# Fitting an antibody to the loops of an isochorismatase-like protein

How does an antibody grip a surface built largely from loops? Much of this site, on an isochorismatase-like domain-containing protein from Eubacteriales, is glycine, proline and backbone, so a binder must place polar groups precisely while covering scattered nonpolar side chains. Nothing here is measured: every structure and outcome is a prediction.

Target: MSTQKSALVVVDYQKDFVDGALGFPGAELLDDKIAARIDREQGEVIFTFDTHGGDYMTRAEGKLLPVPHCMKGSSGWAFYGKTAEKKPDKFFEKPTFGSLELANYLREQKFDRVELCGLVSHICVISNAALAKAALPEAEIVVDARLTDGYDKKLHEAALDILENLHITVTNREKTTNA

Starting antibody Fv: VH: EVQLVESGGGLIQPGGSLRLSCVVSGFDISMSLISWIRQAPGKGLEWVSVININGYKKYADSVKGRFTISRDSSQNTLYLQMNSLRAEDTAVYYCARDWSGLHAWGQGTLVTVSS VL: DIQMTQSPSPLSASVGDRVTITCQASQDIGYELNWYQQKPGKAPKLLIHDAKNLQAGVPSRFSGSGSGTDFTFTISSLQPEDIATYYCQQWNTIPATFGGGTKVEIK

Predicted complex (target, then binder):
């Protein structure tokens, strides 16, 4: 019996990105879908956590986005909803959009397929998808358009375009053809 | 240098409508969480509503469906549209900058709902 | 909704006394509790955030402690300018409810 080595990466599905400091309408609608997707995953389930400390406002991101969020140990740092009740096989805390630790782990494990979901499509999801592609150039990297979203719908669509241009498979996408 | 100034309070009959304004200075309202807090005469503080940086809005159950929080980033102004006012809505209304706590408060504006 | 129960209310003390105010949450809120001071006719002022962290410029005689459901606010040596009503507030869960307040008076 042969098996494909796969991982599902749930990016930053934290309360502060859903209905907290940086939340946006519709982000909560992903919960049931992501939770169900985790239940169907036969490979590894990996979570990433945007994670900041009390020095956030003095760091580079805090100067550009002066909104404290995902503070370690706060309610906003925790994952949202039913997805929070799932147990990942591995998790990574990261102080910025992409995670080098995640990328190194993916490379070391030599996954054949990596699917990414979560928030935000045009920031942390695209950042980690690009890192996964760099870590595993021969693997299939996948983003399901129904399992990600962003507060800027124009940037969301642009992010999906960029993912496709990076040879990342975008599934379940509804695409306007008015070019 | 951070200042918040509420206005628009007054006397209104039950069932009436009123719009409160909160003009801020010293920070960009579009890059901040801002809340409305109210205090009935001689009573404690009650959280009313919040709007986040992305325009996500939340309300206390007591005002949900009747009050609408909004902002105009070009005027650096927060609004609270209050409809179907009741006697129990009588309070001083404060706006406050929410930064893991209510760090800066306005002076408040009094809303009195009475026949 | 999370209910916040403050005690005592009211409280009378002498200048120099140690003043202790407690706040109890109806469920576990971790450390997500703030303390405010409100002087008569004025807006509230944040003194302590996240249970124990003093705001800049707040005198060191003010302190906070606790986690979970039980929190304490202390004025180590009451001063005349500390006459005010003190409120706790949880920010764990919307609505971000306040305690009923503790009016501190000089006797």
């Amino acid at each position: 019996m042969s098996t494909q080595k796969s991982a599902l990466v749930v990016v930053d599905y934290q309360k502060d990105f859903v209905d907290g400091a940086l939340g946006f309408p519709g982000a909560e609608l992903l919960d049931d879908k992501i939770a169900a997707r985790i239940d169907r995953e036969q490979g590894e389930v990996i979570f990433t956590f945007d994670t900041h400390g009390g020095d956030y406002m003095t760091r580079a991101e805090g100067k550009l986005l002066p909104v404290p969020h995902c503070m370690k140990g706060s309610s906003g740092w925790a994952f949202y909803g039913k997805t929070a009740e799932k147990k990942p096989d591995k998790f990574f805390e990261k102080p910025t959009f992409g995670s080098l630790e995640l990328a190194n782990y993916l490379r070391e494990q030599k996954f054949d397929r990596v699917e990414l979901c979560g928030l935000v499509s045009h920031i942390c999801v695209i950042s980690n998808a690009a890192l996964a592609k760099a870590a595993l150039p021969e693997a299939e990297i996948v983003v399901d358009a129904r399992l990600t979203d962003g507060y800027d719908k124009k940037l969301h669509e642009a992010a999906l375009d960029i993912l496709e241009n990076l040879h990342i498979t975008v599934t379940n996408r509804e695409k306007t053809t008015n070019a | 240098e951070v200042q918040l100034v509420e206005s628009g309070g007054g006397l209104i009959q039950p069932g009436g409508s009123l719009r409160l304004s909160c003009v801020v200075s010293g920070f960009d309202i579009s890059m901040s969480l801002i809340s409305w807090i109210r205090q009935a005469p001689g009573k404690g503080l009650e959280w009313v509503s919040v709007i986040n940086i992305n325009g996500y809005k939340k309300y206390a159950d007591s005002v949900k469906g009747r009050f609408t929080i909004s902002r105009d980033s070009s005027q650096n102004t927060l609004y609270l549209q209050m409809n179907s006012l009741r006697a129990e809505d009588t309070a001083v209304y404060y706006c406050a900058r929410d930064w893991s706590g209510l760090h800066a408060w306005g002076q408040g504006t009094l809303v009195t709902v009475s026949s | 909704d999370i209910q916040m129960t403050q005690s005592p209310s009211p409280l009378s003390a002498s200048v120099g006394d140690r003043v202790t105010i407690t706040c109890q949450a109806s469920q576990d809120i971790g450390y997500e509790l703030n303390w405010y001071q409100q002087k008569p006719g004025k807006a509230p002022k944040l003194l302590i955030h996240d249970a124990k962290n003093l705001q800049a410029g707040v005198p060191s005689r003010f302190s906070g402690s606790g986690s979970g459901t039980d929190f304490t606010f202390t004025i180590s040596s009451l001063q005349p300018e500390d006459i005010a009503t003190y409120y706790c507030q949880q920010w764990n869960t919307i609505p971000a409810t306040f305690g009923g307040g503790t009016k501190v008076e000089i006797k």

H: and L: mark the antibody's heavy and light chains, each numbered sequentially; unprefixed residues belong to the target. Each step is compared with the working design, the best so far.

## 1. H:I53P

Taken on its own, H:I53P is predicted to favor binding. In CDR-H2, H:Pro53 keeps isoleucine's contact with Leu22 and adds Val67, although H:Asn54 loses its hydrogen bond to Gly23 and some nearby packing disappears. The rigid ring may hold the loop in a suitable shape. Proline enters the working design.

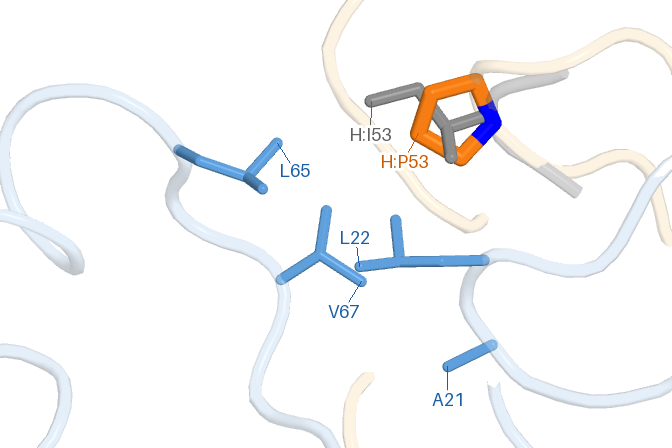
H:I53P near Leu22 and Val67, with the old side chain gray, the new one orange and target residues blue. In every panel, a dashed line is a polar contact in that particular model; the text goes by what most predictions agree on, which may be fewer bonds.

## 2. H:N54Y + L:E32D

This variant is expected to bind far more weakly. H:Tyr54 packs against Leu22 and Tyr151 but lacks asparagine's hydrogen bond to the Leu22 backbone. In CDR-L1, the shorter L:Asp32 preserves glutamate's bonds to Ser75, while neighboring L:Tyr31 stops packing on Gly73 and Ser74. Either mutation could be responsible, and neither is kept.

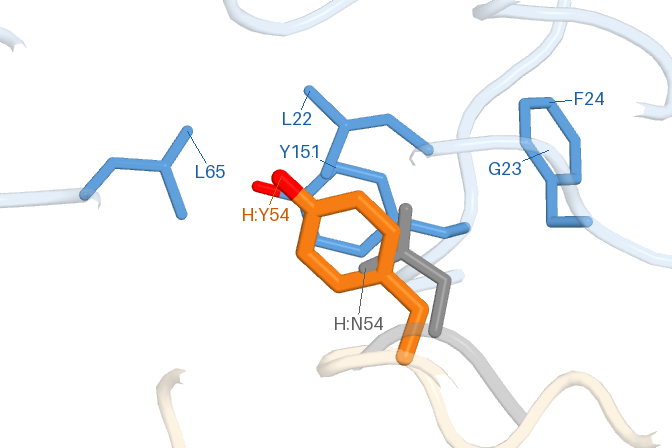
H:N54Y beside Leu22 and Tyr151.

## 3. H:S32Y + H:W99L

The model suggests that this pair leaves affinity far lower. In CDR-H3, H:Trp99 covers Met57 and Pro68, which leucine only grazes. H:Tyr32 gains Pro66, whereas serine merely brushed Val67. Losing the broad indole face is a plausible cause, though untested alone. Both mutations are dropped.

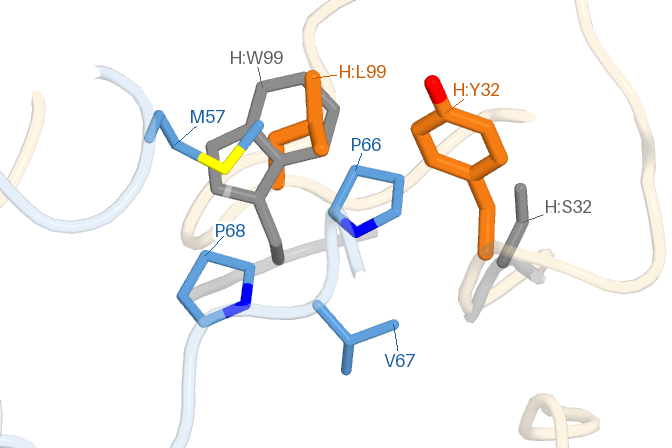
H:S32Y + H:W99L near Met57, Pro66 and Pro68.

## 4. H:N52T

The modeled complex suggests that H:N52T loosens binding. Asparagine's amide hydrogen-bonds to the backbone of Gly20, Ala21 and Gly23. Threonine still packs on Ala21 but bonds only to Gly23, and H:Pro53 loses Val67. In this setting the thinner network probably matters, and asparagine stays.

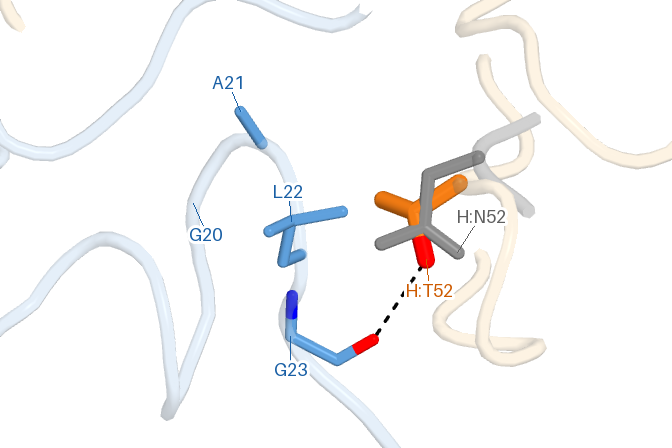
H:N52T beside Gly20, Ala21 and Gly23.

## 5. H:R97T + L:Y31H

Together, these mutations are predicted to disfavor binding strongly. L:Tyr31 packs on Gly73 and Ser74 and bonds to the Lys72 and Ser74 backbone; histidine makes no lasting contact. L:Glu32 also loses its bonds to Ser75, which L:Asn92 now engages. H:Arg97 only skims Pro66, so the light chain is the more visible suspect, but arginine could support its own loop. Neither mutation stays.

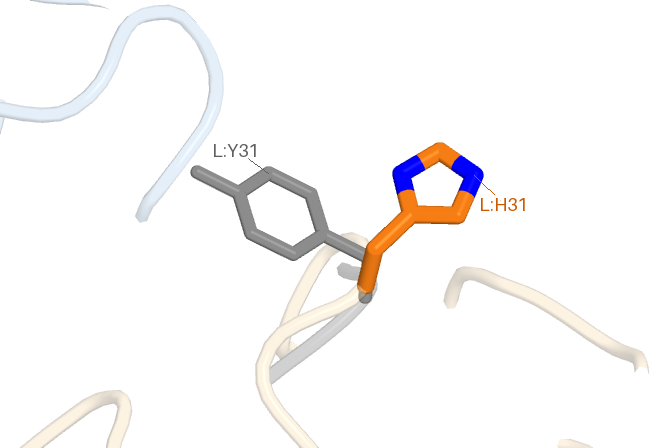
L:Y31H, with the old binder overlaid on the new pose and no target residue close enough to draw.

## 6. H:N54F + H:Y56F + L:Y31N

This variant is expected to bind less well. H:Phe54 trades the Leu22 hydrogen bond for packing and retains Tyr151. H:Phe56 keeps Asp19 and Gly23 but loses Phe24. L:Asn31, like histidine, fails to replace tyrosine's contacts, hinting that this position needs a larger ring. The working design is unchanged.

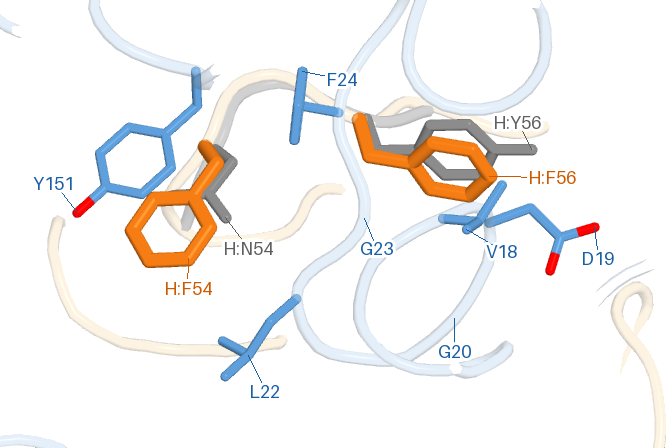
H:N54F + H:Y56F among Asp19, Leu22, Phe24 and Tyr151.

## 7. H:M31I + H:N54F + H:Y56L

The model suggests that this combination raises affinity. In CDR-H1, H:Ile31 packs on Pro66, whereas methionine touched Leu65. H:Phe54 again meets the hydrophobic Leu22 and Tyr151, and H:Leu56 preserves tyrosine's packing on Asp19, Gly23 and Phe24. H:Asn52 loses its Gly20 bond. Credit cannot be divided, but the old hydrogen bond at H:54 appears dispensable. All three mutations carry forward.

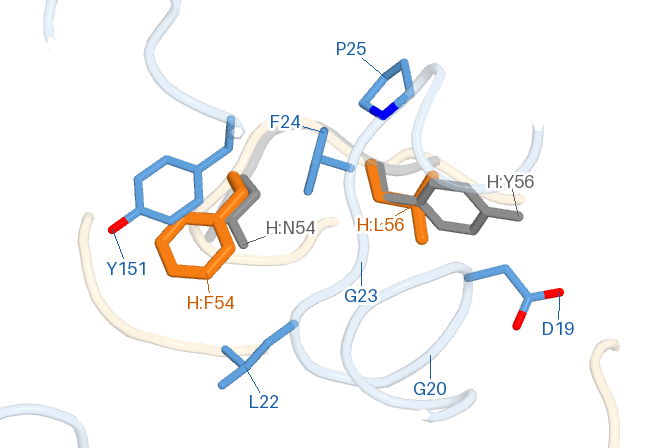
H:N54F + H:Y56L near Leu22, Gly23, Phe24 and Tyr151.

## 8. H:N52R + H:G55S + L:E32P

Modeling suggests that these mutations loosen binding sharply. No reliable bound arrangement emerges, so contacts cannot explain the result. Arginine might crowd Ala21 and Gly23, serine might strain the turn near Pro25, and proline cannot reproduce glutamate's hydrogen bonds to Ser75. All are discarded.

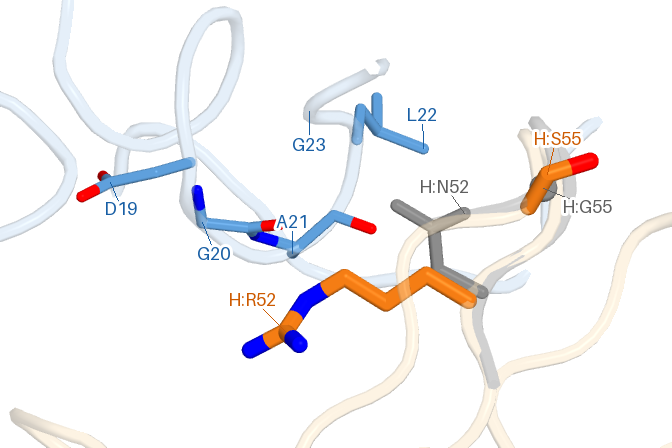
H:N52R + H:G55S near Ala21, Leu22 and Gly23.

## 9. H:N52T + L:Y31W

Taken together, these mutations are predicted to favor binding. H:Thr52 again keeps Ala21 packing and the Gly23 bond, losing the Ala21 bond. L:Trp31 covers Gly73 and Ser74 without tyrosine's backbone bond, and H:Leu56 gains Pro25. Since threonine alone fared worse in step 4, the larger ring may supply the benefit, or the remodeled CDR-H2 may now suit threonine. Both are adopted.

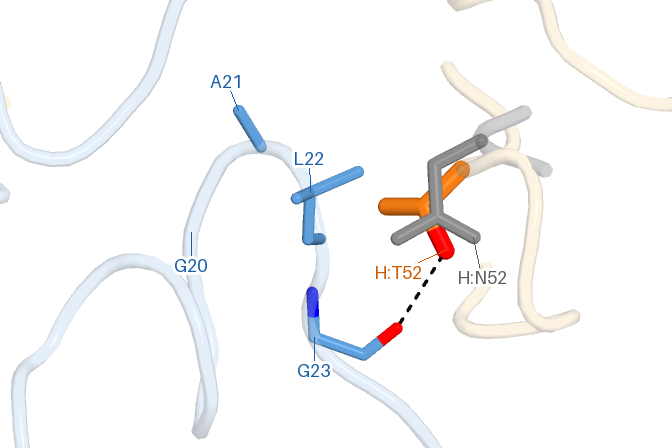
H:N52T against the loop from Gly20 to Gly23.

## 10. H:K58Y

This variant is expected to bind more weakly. Tyrosine hydrogen-bonds to the backbone of Asp19, which lysine only brushes, so the contacts alone do not explain the decline. Lysine's positive charge, salt-bridged to Asp19 in the starting design, may still help from a distance. Lysine remains.

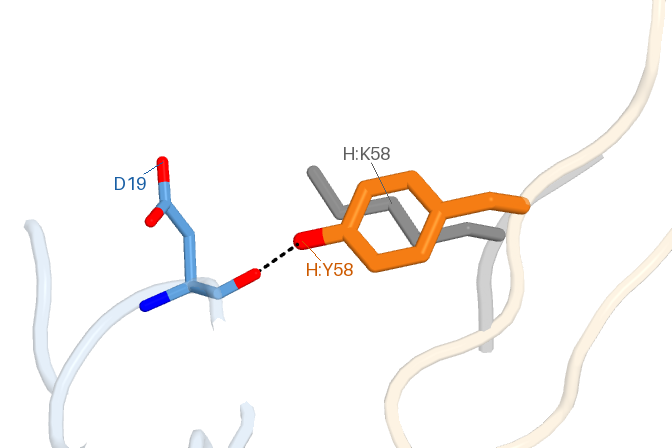
H:K58Y beside Asp19.

## 11. H:S100F + L:E32L

The model suggests that this pair lowers affinity. H:Phe100 packs on Pro68 and Met71, where serine only grazed Pro68, but H:Trp99 shifts from Met57 to Ala21. L:Leu32 retains Ser74 and cannot hydrogen-bond to Ser75. The added packing may not repay the lost polar contacts. Neither mutation is retained.

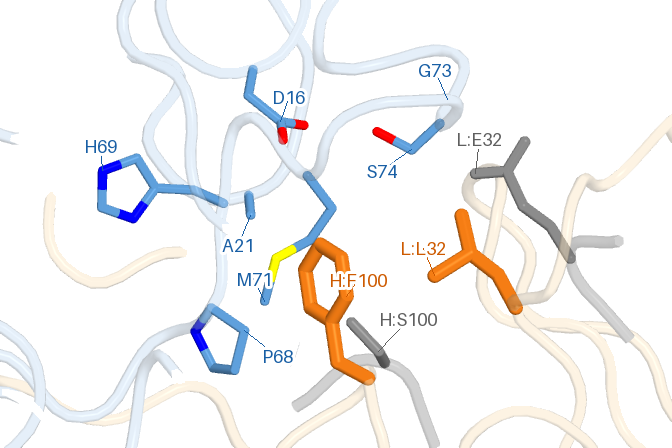
H:S100F + L:E32L near Pro68, Met71 and Ser74.

## 12. L:T93F

The modeled complex suggests that L:T93F loosens binding. Neither threonine nor phenylalanine at this CDR-L3 position touches the target consistently, leaving the decline unexplained by contacts. The working design stands.

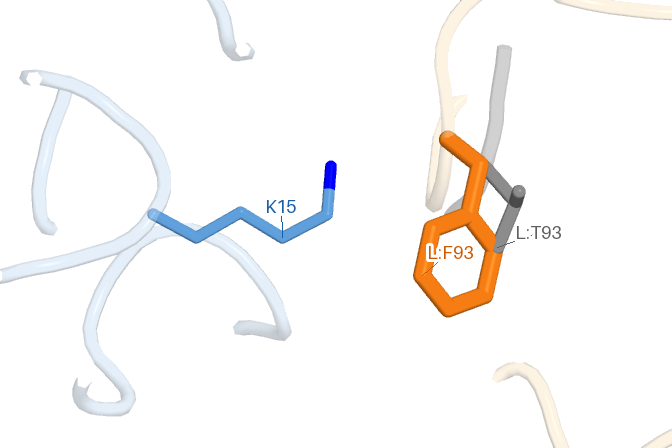
L:T93F near Lys15.

## 13. L:G30I + L:T93F

As a pair, these mutations are predicted to favor binding. L:Ile30 packs on Gly73 and Ser74, where glycine made no steady contact. L:Phe93 now lies against Lys15, Asp19, Gly20, Ser75 and Gly76, while H:Lys58 and H:Trp99 gain backbone bonds to Asp19 and Pro68, respectively. Isoleucine is the only difference from step 12 and may shift the pose enough to seat the ring. Both join the working design.

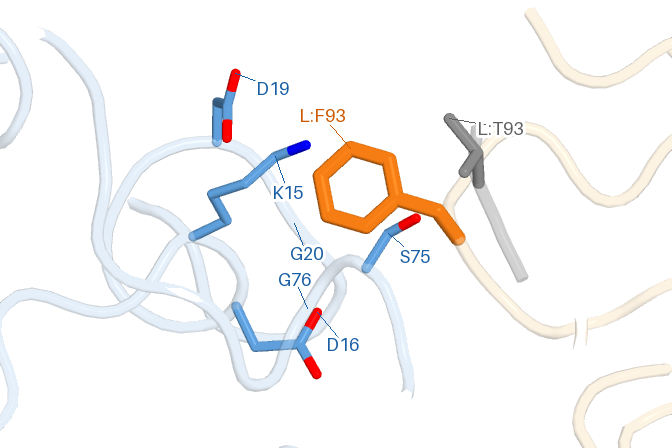
L:T93F among Lys15, Asp19, Gly20, Ser75 and Gly76, with the old binder overlaid on the new pose.

## 14. H:F54L + L:I30G

This variant is expected to bind far less well. H:Leu54 keeps phenylalanine's partners, Leu22 and Tyr151. L:Gly30 gives up Gly73 and Ser74, and CDR-H3 loses contacts with Ala21 and Pro68. Steps 12 and 13 implicate the missing isoleucine, though leucine may add to the cost. Neither mutation is kept.

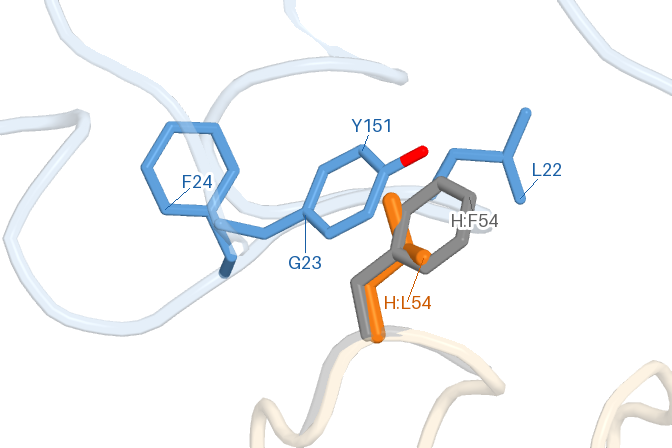
H:F54L beside Leu22 and Tyr151.

## The resulting design

The design from step 13 is best overall, with a confidently modeled interface and far stronger predicted binding than the start.

Final Fv: VH: EVQLVESGGGLIQPGGSLRLSCVVSGFDISISLISWIRQAPGKGLEWVSVITPFGLKKYADSVKGRFTISRDSSQNTLYLQMNSLRAEDTAVYYCARDWSGLHAWGQGTLVTVSS VL: DIQMTQSPSPLSASVGDRVTITCQASQDIIWELNWYQQKPGKAPKLLIHDAKNLQAGVPSRFSGSGSGTDFTFTISSLQPEDIATYYCQQWNFIPATFGGGTKVEIK

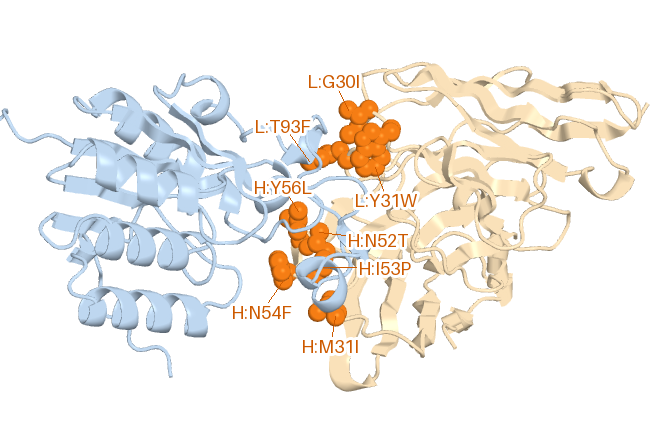
The final complex, with the target pale blue, the binder pale orange and side chains that differ from the start as orange spheres.

## What this target wants

The predictions favor a largely nonpolar CDR-H2: proline at H:53 against Leu22, phenylalanine at H:54 against Leu22 and Tyr151, and leucine at H:56 along Gly23 to Pro25. They also favor a small hydrogen-bonding residue at H:52 for the Gly23 backbone, lysine at H:58 near Asp19, and tryptophan at H:99 over Pro68.

On the light chain, they favor isoleucine at L:30 over Gly73 and Ser74, paired with phenylalanine at L:93, and a large aromatic at L:31. In the final model, L:Trp31 lies on Gly53, Gly54 and Met71, and L:Glu32 also meets Met71, while L:Gln27 and L:Asn92 hydrogen-bond to Ser75.

The predictions argue against tyrosine at H:58 and against phenylalanine at L:93 without its partner. Shrinking H:Trp99 or the ring at L:31, placing arginine at H:52 and replacing L:Glu32 also look risky, although each was tried only alongside other mutations.